Side-chain replacements in an antibody Fv modelled against a translational machinery protein

The starting design is an antibody Fv that sits against a helical stretch of its target, a translational machinery protein, and the loops at either end.

Target: MSFFHAVLLIDHHTAKILQFDAKQVEIETVFEKTLHTRQHNSEVRTEHEFFTEVCNALDGITEILVVGSHMAQADFRRNIEKHHAAVAKRVVGWETVDHPTDAQLVAFARHYFAEHEREAQSPPAE

Starting design: VH: EVQLVQSGAEVKKPGESLKISCKGSGYTFSEYGVGWVRQMPGKGLEWMGMIHLPFGFLYYSEKFKVQVTISADKSISTAYLQWSSLKASDTAMYYCARGGSMRWSPLDYWGQGTLVTVSS VL: DIVMTQTPLSLSVTPGQPASISCRSSQSLLDGRADFRLHWYLQKPGQSPQLLIYEVSKRFSGVPDRFSGSGSGTDFTLKISRVEAEDVGVYYCMQAAEVPSTFGQGTKVEIK

In silico complex, binder last:
Amino acid sequence: MSFFHAVLLIDHHTAKILQFDAKQVEIETVFEKTLHTRQHNSEVRTEHEFFTEVCNALDGITEILVVGSHMAQADFRRNIEKHHAAVAKRVVGWETVDHPTDAQLVAFARHYFAEHEREAQSPPAE
Amino acid sequence: EVQLVQSGAEVKKPGESLKISCKGSGYTFSEYGVGWVRQMPGKGLEWMGMIHLPFGFLYYSEKFKVQVTISADKSISTAYLQWSSLKASDTAMYYCARGGSMRWSPLDYWGQGTLVTVSS
Amino acid sequence: DIVMTQTPLSLSVTPGQPASISCRSSQSLLDGRADFRLHWYLQKPGQSPQLLIYEVSKRFSGVPDRFSGSGSGTDFTLKISRVEAEDVGVYYCMQAAEVPSTFGQGTKVEIK
Repeated sequence: MSFFHAVLLIDHHTAKILQFDAKQVEIETVFEKTLHTRQHNSEVRTEHEFFTEVCNALDGITEILVVGSHMAQADFRRNIEKHHAAVAKRVVGWETVDHPTDAQLVAFARHYFAEHEREAQSPPAE
Repeated sequence: EVQLVQSGAEVKKPGESLKISCKGSGYTFSEYGVGWVRQMPGKGLEWMGMIHLPFGFLYYSEKFKVQVTISADKSISTAYLQWSSLKASDTAMYYCARGGSMRWSPLDYWGQGTLVTVSS
Repeated sequence: DIVMTQTPLSLSVTPGQPASISCRSSQSLLDGRADFRLHWYLQKPGQSPQLLIYEVSKRFSGVPDRFSGSGSGTDFTLKISRVEAEDVGVYYCMQAAEVPSTFGQGTKVEIK
């Protein structure tokens, strides 16, 4: 099931995807997975696998607002611009908000998308 | 008439705590944001952060994030800026100002300022 | 952080003459957004700052028509078509495109 809008709350350990329309909110949480490895090995990096799973959960969403810490956003942005261009094109904004509740996120995202539409209709600068 | 009235001037010593206030009136306090701006003696304006009351969101400049706490009490239409341990370098004028519906809205009405002096 | 650079930092103007203040951002304010998150403030001597222009070019309530703003991307301008004595003070631009919001250094306007 895919909605037109979603807000993604991302940090280095979890991603929460809240898809919504005027009346419904659907929530999905994606967790980082850590693989145990033997001594003398590099830690198997699940970050790329994590971001891929996040992007899969965003499939079909038309406009995405990304919320998270500055570092988590930067890492996610770099990954999707390189590996998930279709998702990257659907991100309409990047915001840092400290520990929001689900209700706060949805209310914020609704206002954000409404303001995004208004700004797209603003007269040309100059 | 929209007004923001700040608490009075403070003279403190390094290491002391302080909480200054900003009371809004003439509008529905909970529908707007409150931003805090520092002006060191003879210097320009520095944005410290804001509390966006409709959503309860806090925004901080990284420079100030560990130095101050921004909070509000909607029941008395008051925002706060708080230090747990003041330094001499905190000596400045501190302004509160009203923000609009989003964090990027202009700071449209300003308080009179609170002068904080920290000296040994 | 986005650095806002104002020029000039000081301006001495004969009454009735025009004044122009430039504000330049260290990166484009069009990062997937309109650059309407740019505001101008005036701090008159001994007073709190006051909003003059918001969203690049919109005059705040009570601001005279002699004030105008323009610009986009990285370059923004505040113009005063005819400077009056009450226009003396320090003018600041501020970007709100990213957190933290940041002010320019200020431009002090004086009357000759």

All structures and outcomes here come from computation, and none has been measured at the bench. Numbering is sequential along each chain; binder residues are marked VH or VL, and unmarked residues belong to the target.

VH Phe55, VH Phe57, VH Met102 and VH Trp104 cover the surface around target Phe108, His111 and Tyr112. Salt bridges join VH Arg103 to Glu95, VL Asp31 to Arg77, VL Arg37 to Glu119 and VL Glu55 to Arg118. Each step makes one replacement in the running best, initially this design.

The first step, VH F57L, is predicted to bind far more weakly. In CDR-H2, the phenylalanine lies against target Val97, Pro100, Gln104 and Phe108, whereas the leucine variant cannot be placed with confidence. A smaller aliphatic side chain may fail to span this patch, and phenylalanine stays.

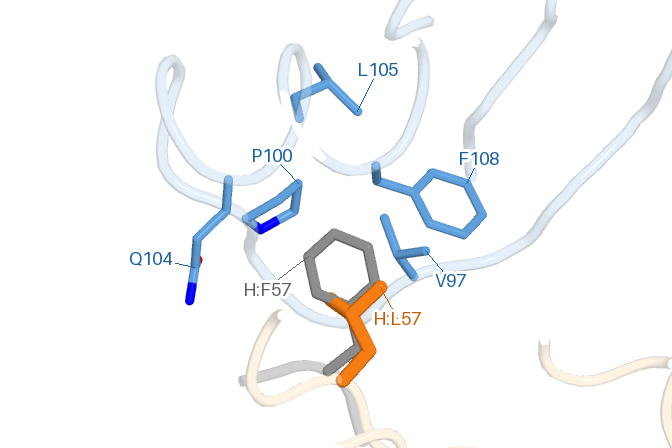
VH F57L, with the old side chain in gray, the new one in orange and target Val97, Pro100, Gln104, Leu105 and Phe108 in blue. Only one of the repeated predictions is pictured each time, with dashes for its possible hydrogen bonds; some don't hold up in repeat predictions, and the text doesn't count them.

VL D35N leaves the prediction about level. The CDR-L1 aspartate has no consistent partner at this stage; asparagine rests against target Glu119, and VL Arg33 reaches His116. These added contacts bring no evident benefit, and the replacement is not kept.

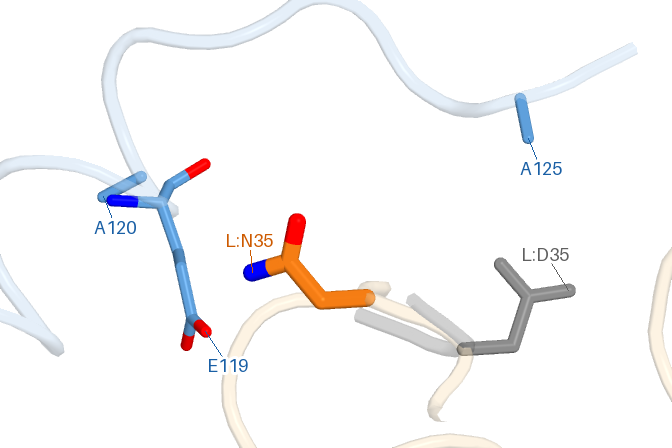
VL D35N beside target Glu119, Ala120 and Ala125.

With VH S101V, the modelled interaction gets stronger. Serine at this CDR-H3 position makes no lasting contact, while valine meets target His111. Its branched, nonpolar side chain plausibly extends the hydrophobic surface that VH Phe55 and VH Met102 present to that ring. This variant becomes the running best.

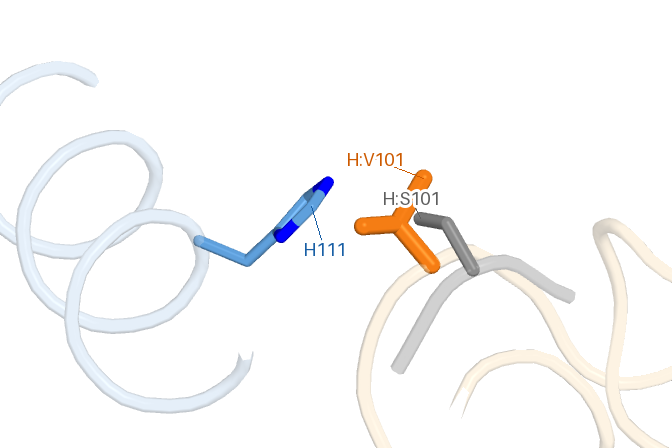
VH S101V beside target His111.

VL V56A comes out ahead in the prediction and is carried forward. The CDR-L2 valine does not engage the target, and alanine only grazes Ala125. Elsewhere, VH Trp104 recovers a contact with Glu115 lost in the previous step, VL Arg33 hydrogen-bonds to the backbone of Pro123, and VL Phe36 reaches Arg118. The smaller side chain may let VL settle better against the target's C-terminal tail.

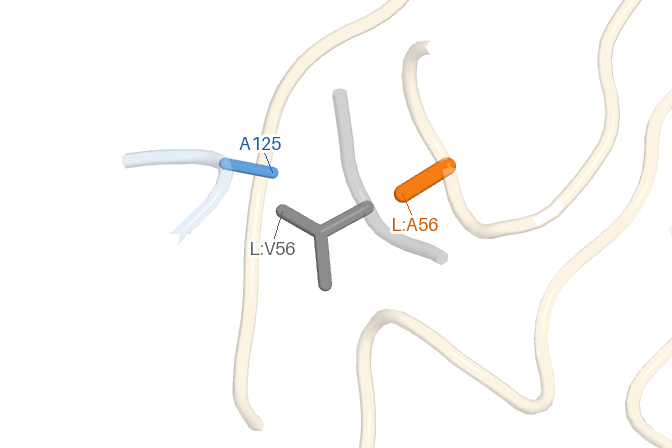
VL V56A beside target Ala125.

The next step, VH H52L, is predicted to bind more tightly and gives a new running best. Neither histidine nor leucine at this CDR-H2 position holds a contact with the target, so the contacts do not explain the gain. An effect on the loop carrying VH Phe55 and VH Phe57 is one possibility.

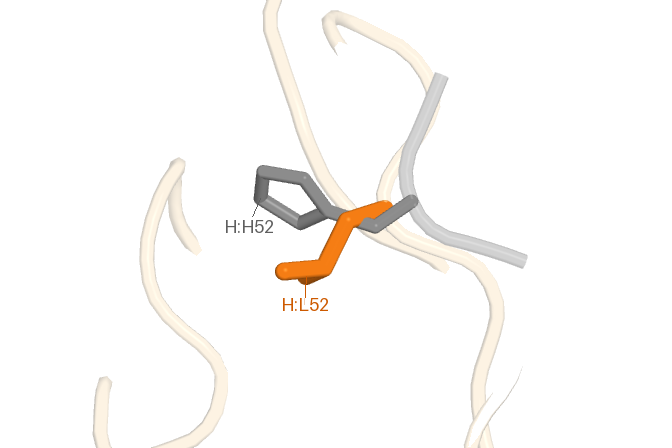
VH H52L, with no target residue near enough to be drawn.

VH M102F falls far behind in the prediction. Methionine in CDR-H3 nestles against target Phe108, His111 and Tyr112. Phenylalanine keeps these partners and adds Glu115, but VL Arg33 loses the hydrogen bonds it makes in the running best to the backbone of Glu119, Ser122 and Pro123. The rigid ring may shift the binder where flexible methionine adapts, and methionine is retained.

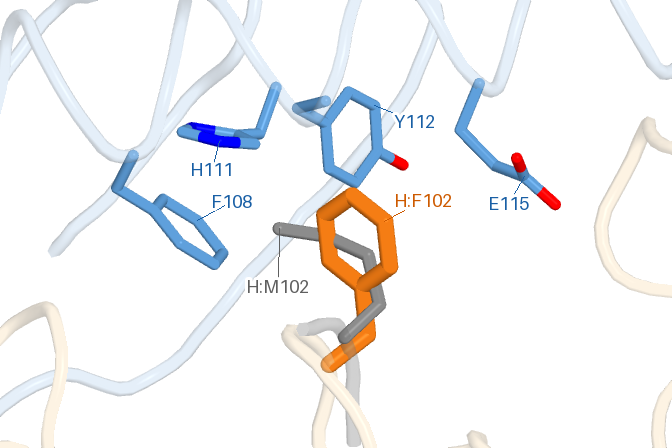
VH M102F among target Phe108, His111, Tyr112 and Glu115.

VL F36G weakens the modelled interaction and is set aside. The CDR-L1 ring lies across target Arg118, Glu119 and Ser122, where the helix gives way to the tail, and glycine offers nothing in its place. The backbone bonds from VL Arg33 also disappear, and VL Glu55 comes near the similarly charged Glu119. The ring probably both supplies packing and steadies its loop.

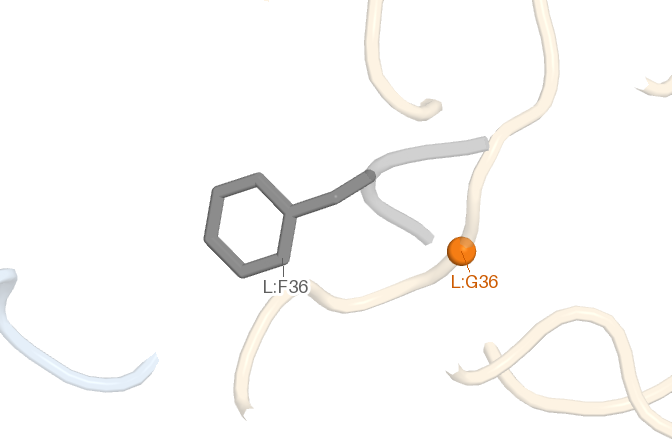
VL F36G, with the old binder laid onto the new pose and no target residue near enough to be drawn.

For VL R37Y, predicted binding is much weaker, so the running best stands. Arginine forms a salt bridge with target Glu119, which the neutral tyrosine merely brushes, and VL Arg33 loses its bond to the Pro123 backbone. Charge pairing appears to matter here in a way that aromatic bulk cannot replace.

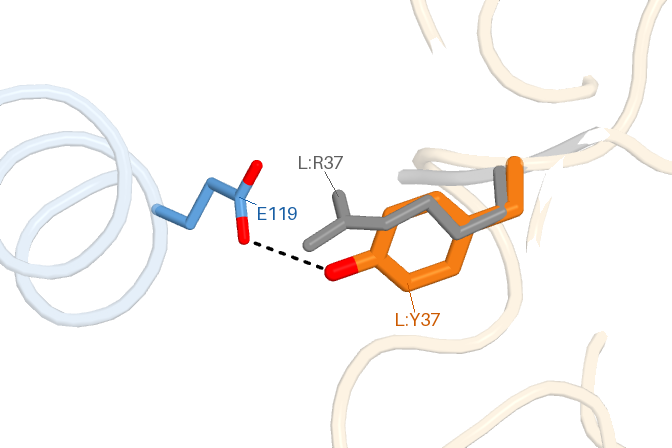
VL R37Y beside target Glu119.

VL R33K comes out behind in the prediction and is dropped. Arginine donates hydrogen bonds to the backbone of target Glu119, Ser122 and Pro123, while lysine makes only glancing contact with His116 and Glu119. VL Asp35, which now rests on Ala125 in the running best, loses that contact, and VL Phe36 leaves Arg118. Since the charge is unchanged, the likely cause is the loss of the guanidinium group, which can reach several carbonyls at once.

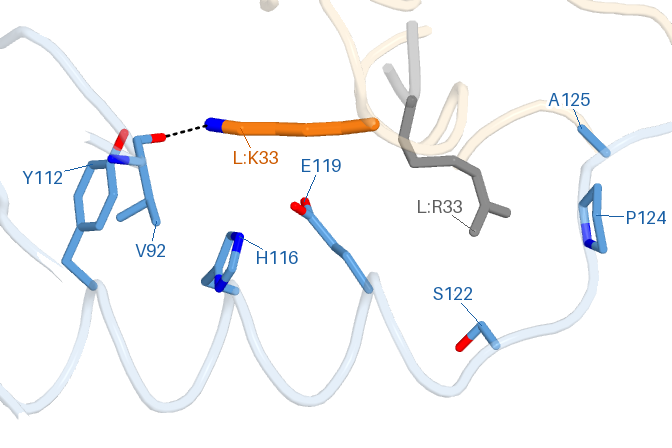
VL R33K with nearby target residues, including His116, Glu119 and Ser122.

With VH W104Y, the modelled interaction gets weaker. The CDR-H3 tryptophan covers target Tyr112 and Glu115, whereas tyrosine keeps only Tyr112. The broader indole seems better able to bridge neighbouring turns of the helix, and it remains in place.

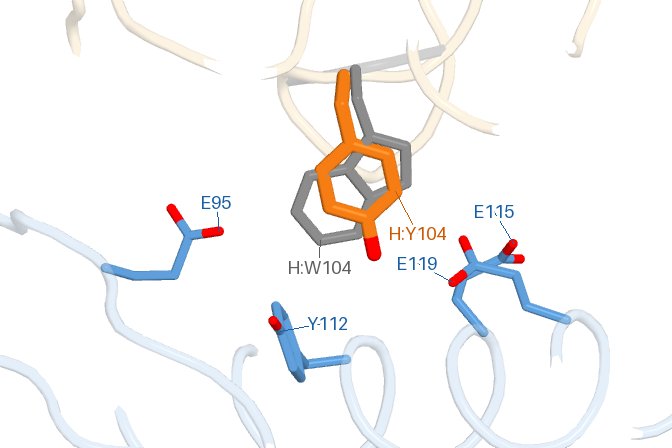
VH W104Y near target Glu95, Tyr112, Glu115 and Glu119.

VL K58W is predicted to bind far more weakly and is not adopted. The CDR-L2 lysine sits close to target Arg118, an apparently unfavorable pairing of positive charges. Tryptophan removes that pairing and leans on Ala125, but the backbone bonds from VL Arg33 are lost. Its bulk may displace the tail.

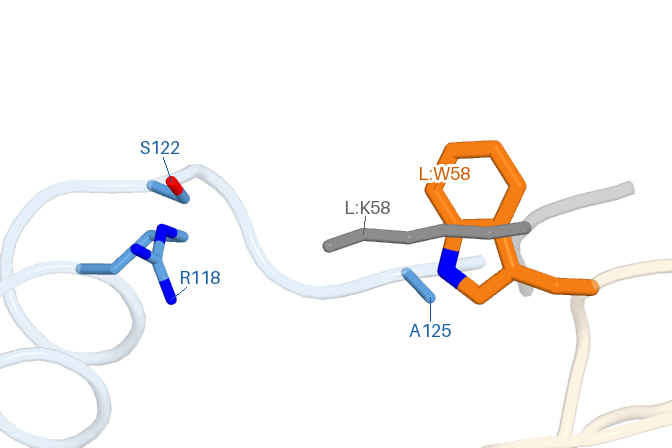
VL K58W near target Arg118, Ser122 and Ala125.

VH F55M trails the running best in the prediction. The CDR-H2 phenylalanine contacts target Ala107, Phe108 and His111 and has a backbone hydrogen bond with Gln104. Methionine preserves the bond but packs only against Phe108, and VL Asp35 parts from Ala125. A narrow chain presumably covers this helical face less fully than a ring.

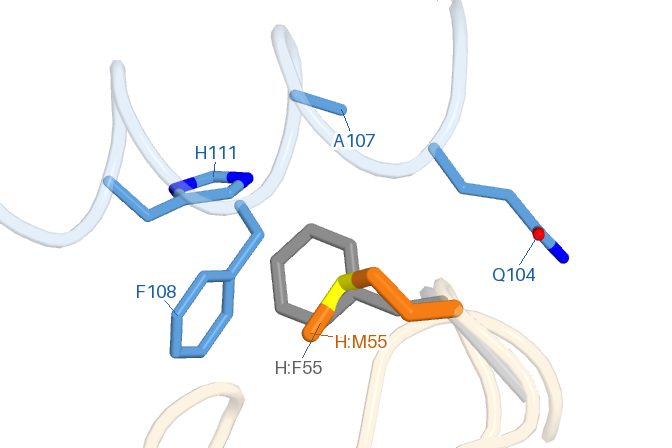
VH F55M against target Gln104, Ala107, Phe108 and His111.

VH W104P makes the modelled interaction much weaker and is discarded. Tryptophan lies on target Tyr112 and Glu115; with proline, no reliable arrangement of the complex emerges. Proline removes the aromatic surface that tyrosine partly preserves, and its constrained backbone may also distort CDR-H3.

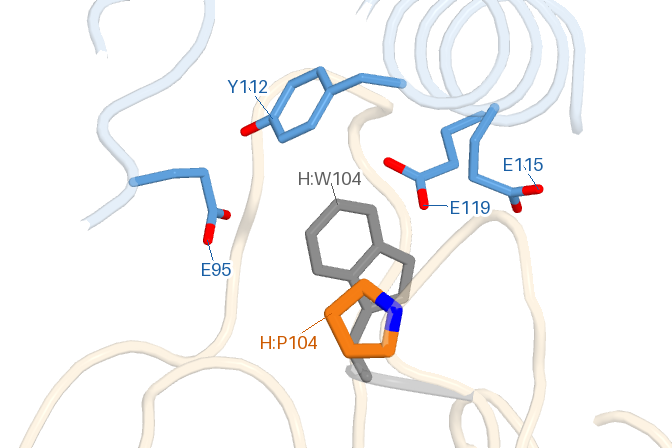
VH W104P laid onto the earlier design's pose, with target Glu95, Tyr112, Glu115 and Glu119.

After VL K58E, predicted binding is weaker, and lysine stays. Reversing the charge could in principle turn repulsion from target Arg118 into a salt bridge, but glutamate finds no stable partner, and VL Asp35 loses Ala125. Taken with the tryptophan result, this suggests that lysine has a role its direct contacts do not reveal.

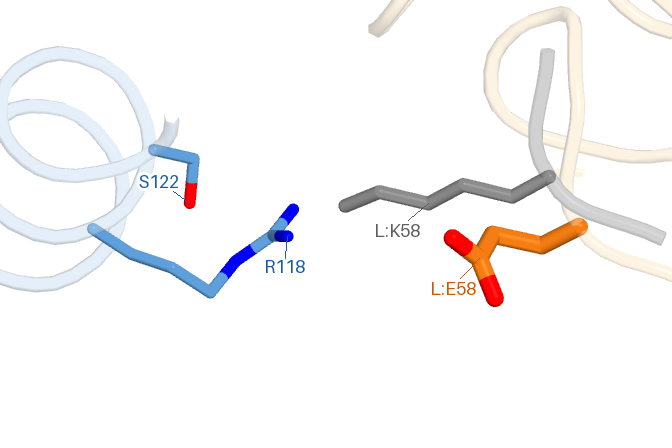
VL K58E near target Arg118 and Ser122.

VH F55V comes out behind in the prediction, leaving the running best unchanged. Valine keeps the backbone bond with target Gln104 and the packing against Ala107 and Phe108, but misses His111. VL Arg33 also loses its bonds to Ser122 and Pro123, and VL Asp35 its contact with Ala125. Both methionine and valine give up His111, so reaching it may be part of the phenylalanine's advantage.

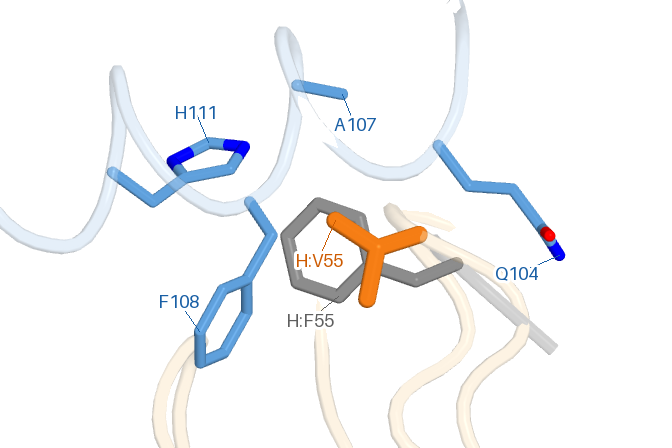
VH F55V against target Gln104, Ala107, Phe108 and His111.

The best design of the series combines VH H52L, VH S101V and VL V56A. It is predicted to bind far more tightly than the start, with moderate confidence in the modelled interface.

Final design: VH: EVQLVQSGAEVKKPGESLKISCKGSGYTFSEYGVGWVRQMPGKGLEWMGMILLPFGFLYYSEKFKVQVTISADKSISTAYLQWSSLKASDTAMYYCARGGVMRWSPLDYWGQGTLVTVSS VL: DIVMTQTPLSLSVTPGQPASISCRSSQSLLDGRADFRLHWYLQKPGQSPQLLIYEASKRFSGVPDRFSGSGSGTDFTLKISRVEAEDVGVYYCMQAAEVPSTFGQGTKVEIK

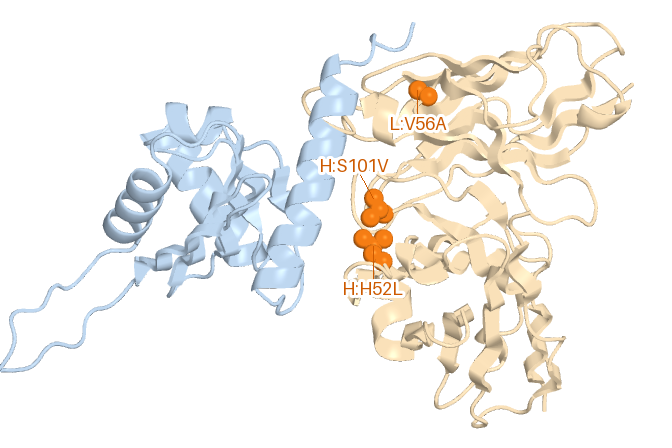
The final complex, with the target in pale blue, the binder in pale orange and side chains that differ from the start as orange spheres.

Against this target, the predictions favor broad nonpolar coverage of the helix around Phe108, His111 and Tyr112: phenylalanines at VH 55 and 57, valine at VH 101, flexible methionine at VH 102 and tryptophan at VH 104. Toward the tail, they favor arginine at VL 33 for backbone hydrogen bonds, phenylalanine at VL 36 for packing and arginine at VL 37 to pair with Glu119. The salt bridges from VH Arg103 and VL Glu55 persist, though their contribution is untested. Leucine at VH 52 and a small alanine at VL 56 are preferred despite little or no direct contact.

The predictions disfavor shrinking the interface aromatics, placing bulky rings at VH 102 or VL 58, and reversing the charge of VL Lys58 merely because Arg118 is near. A new local contact appears to be a poor trade when it costs the hydrogen bonds to the target's tail.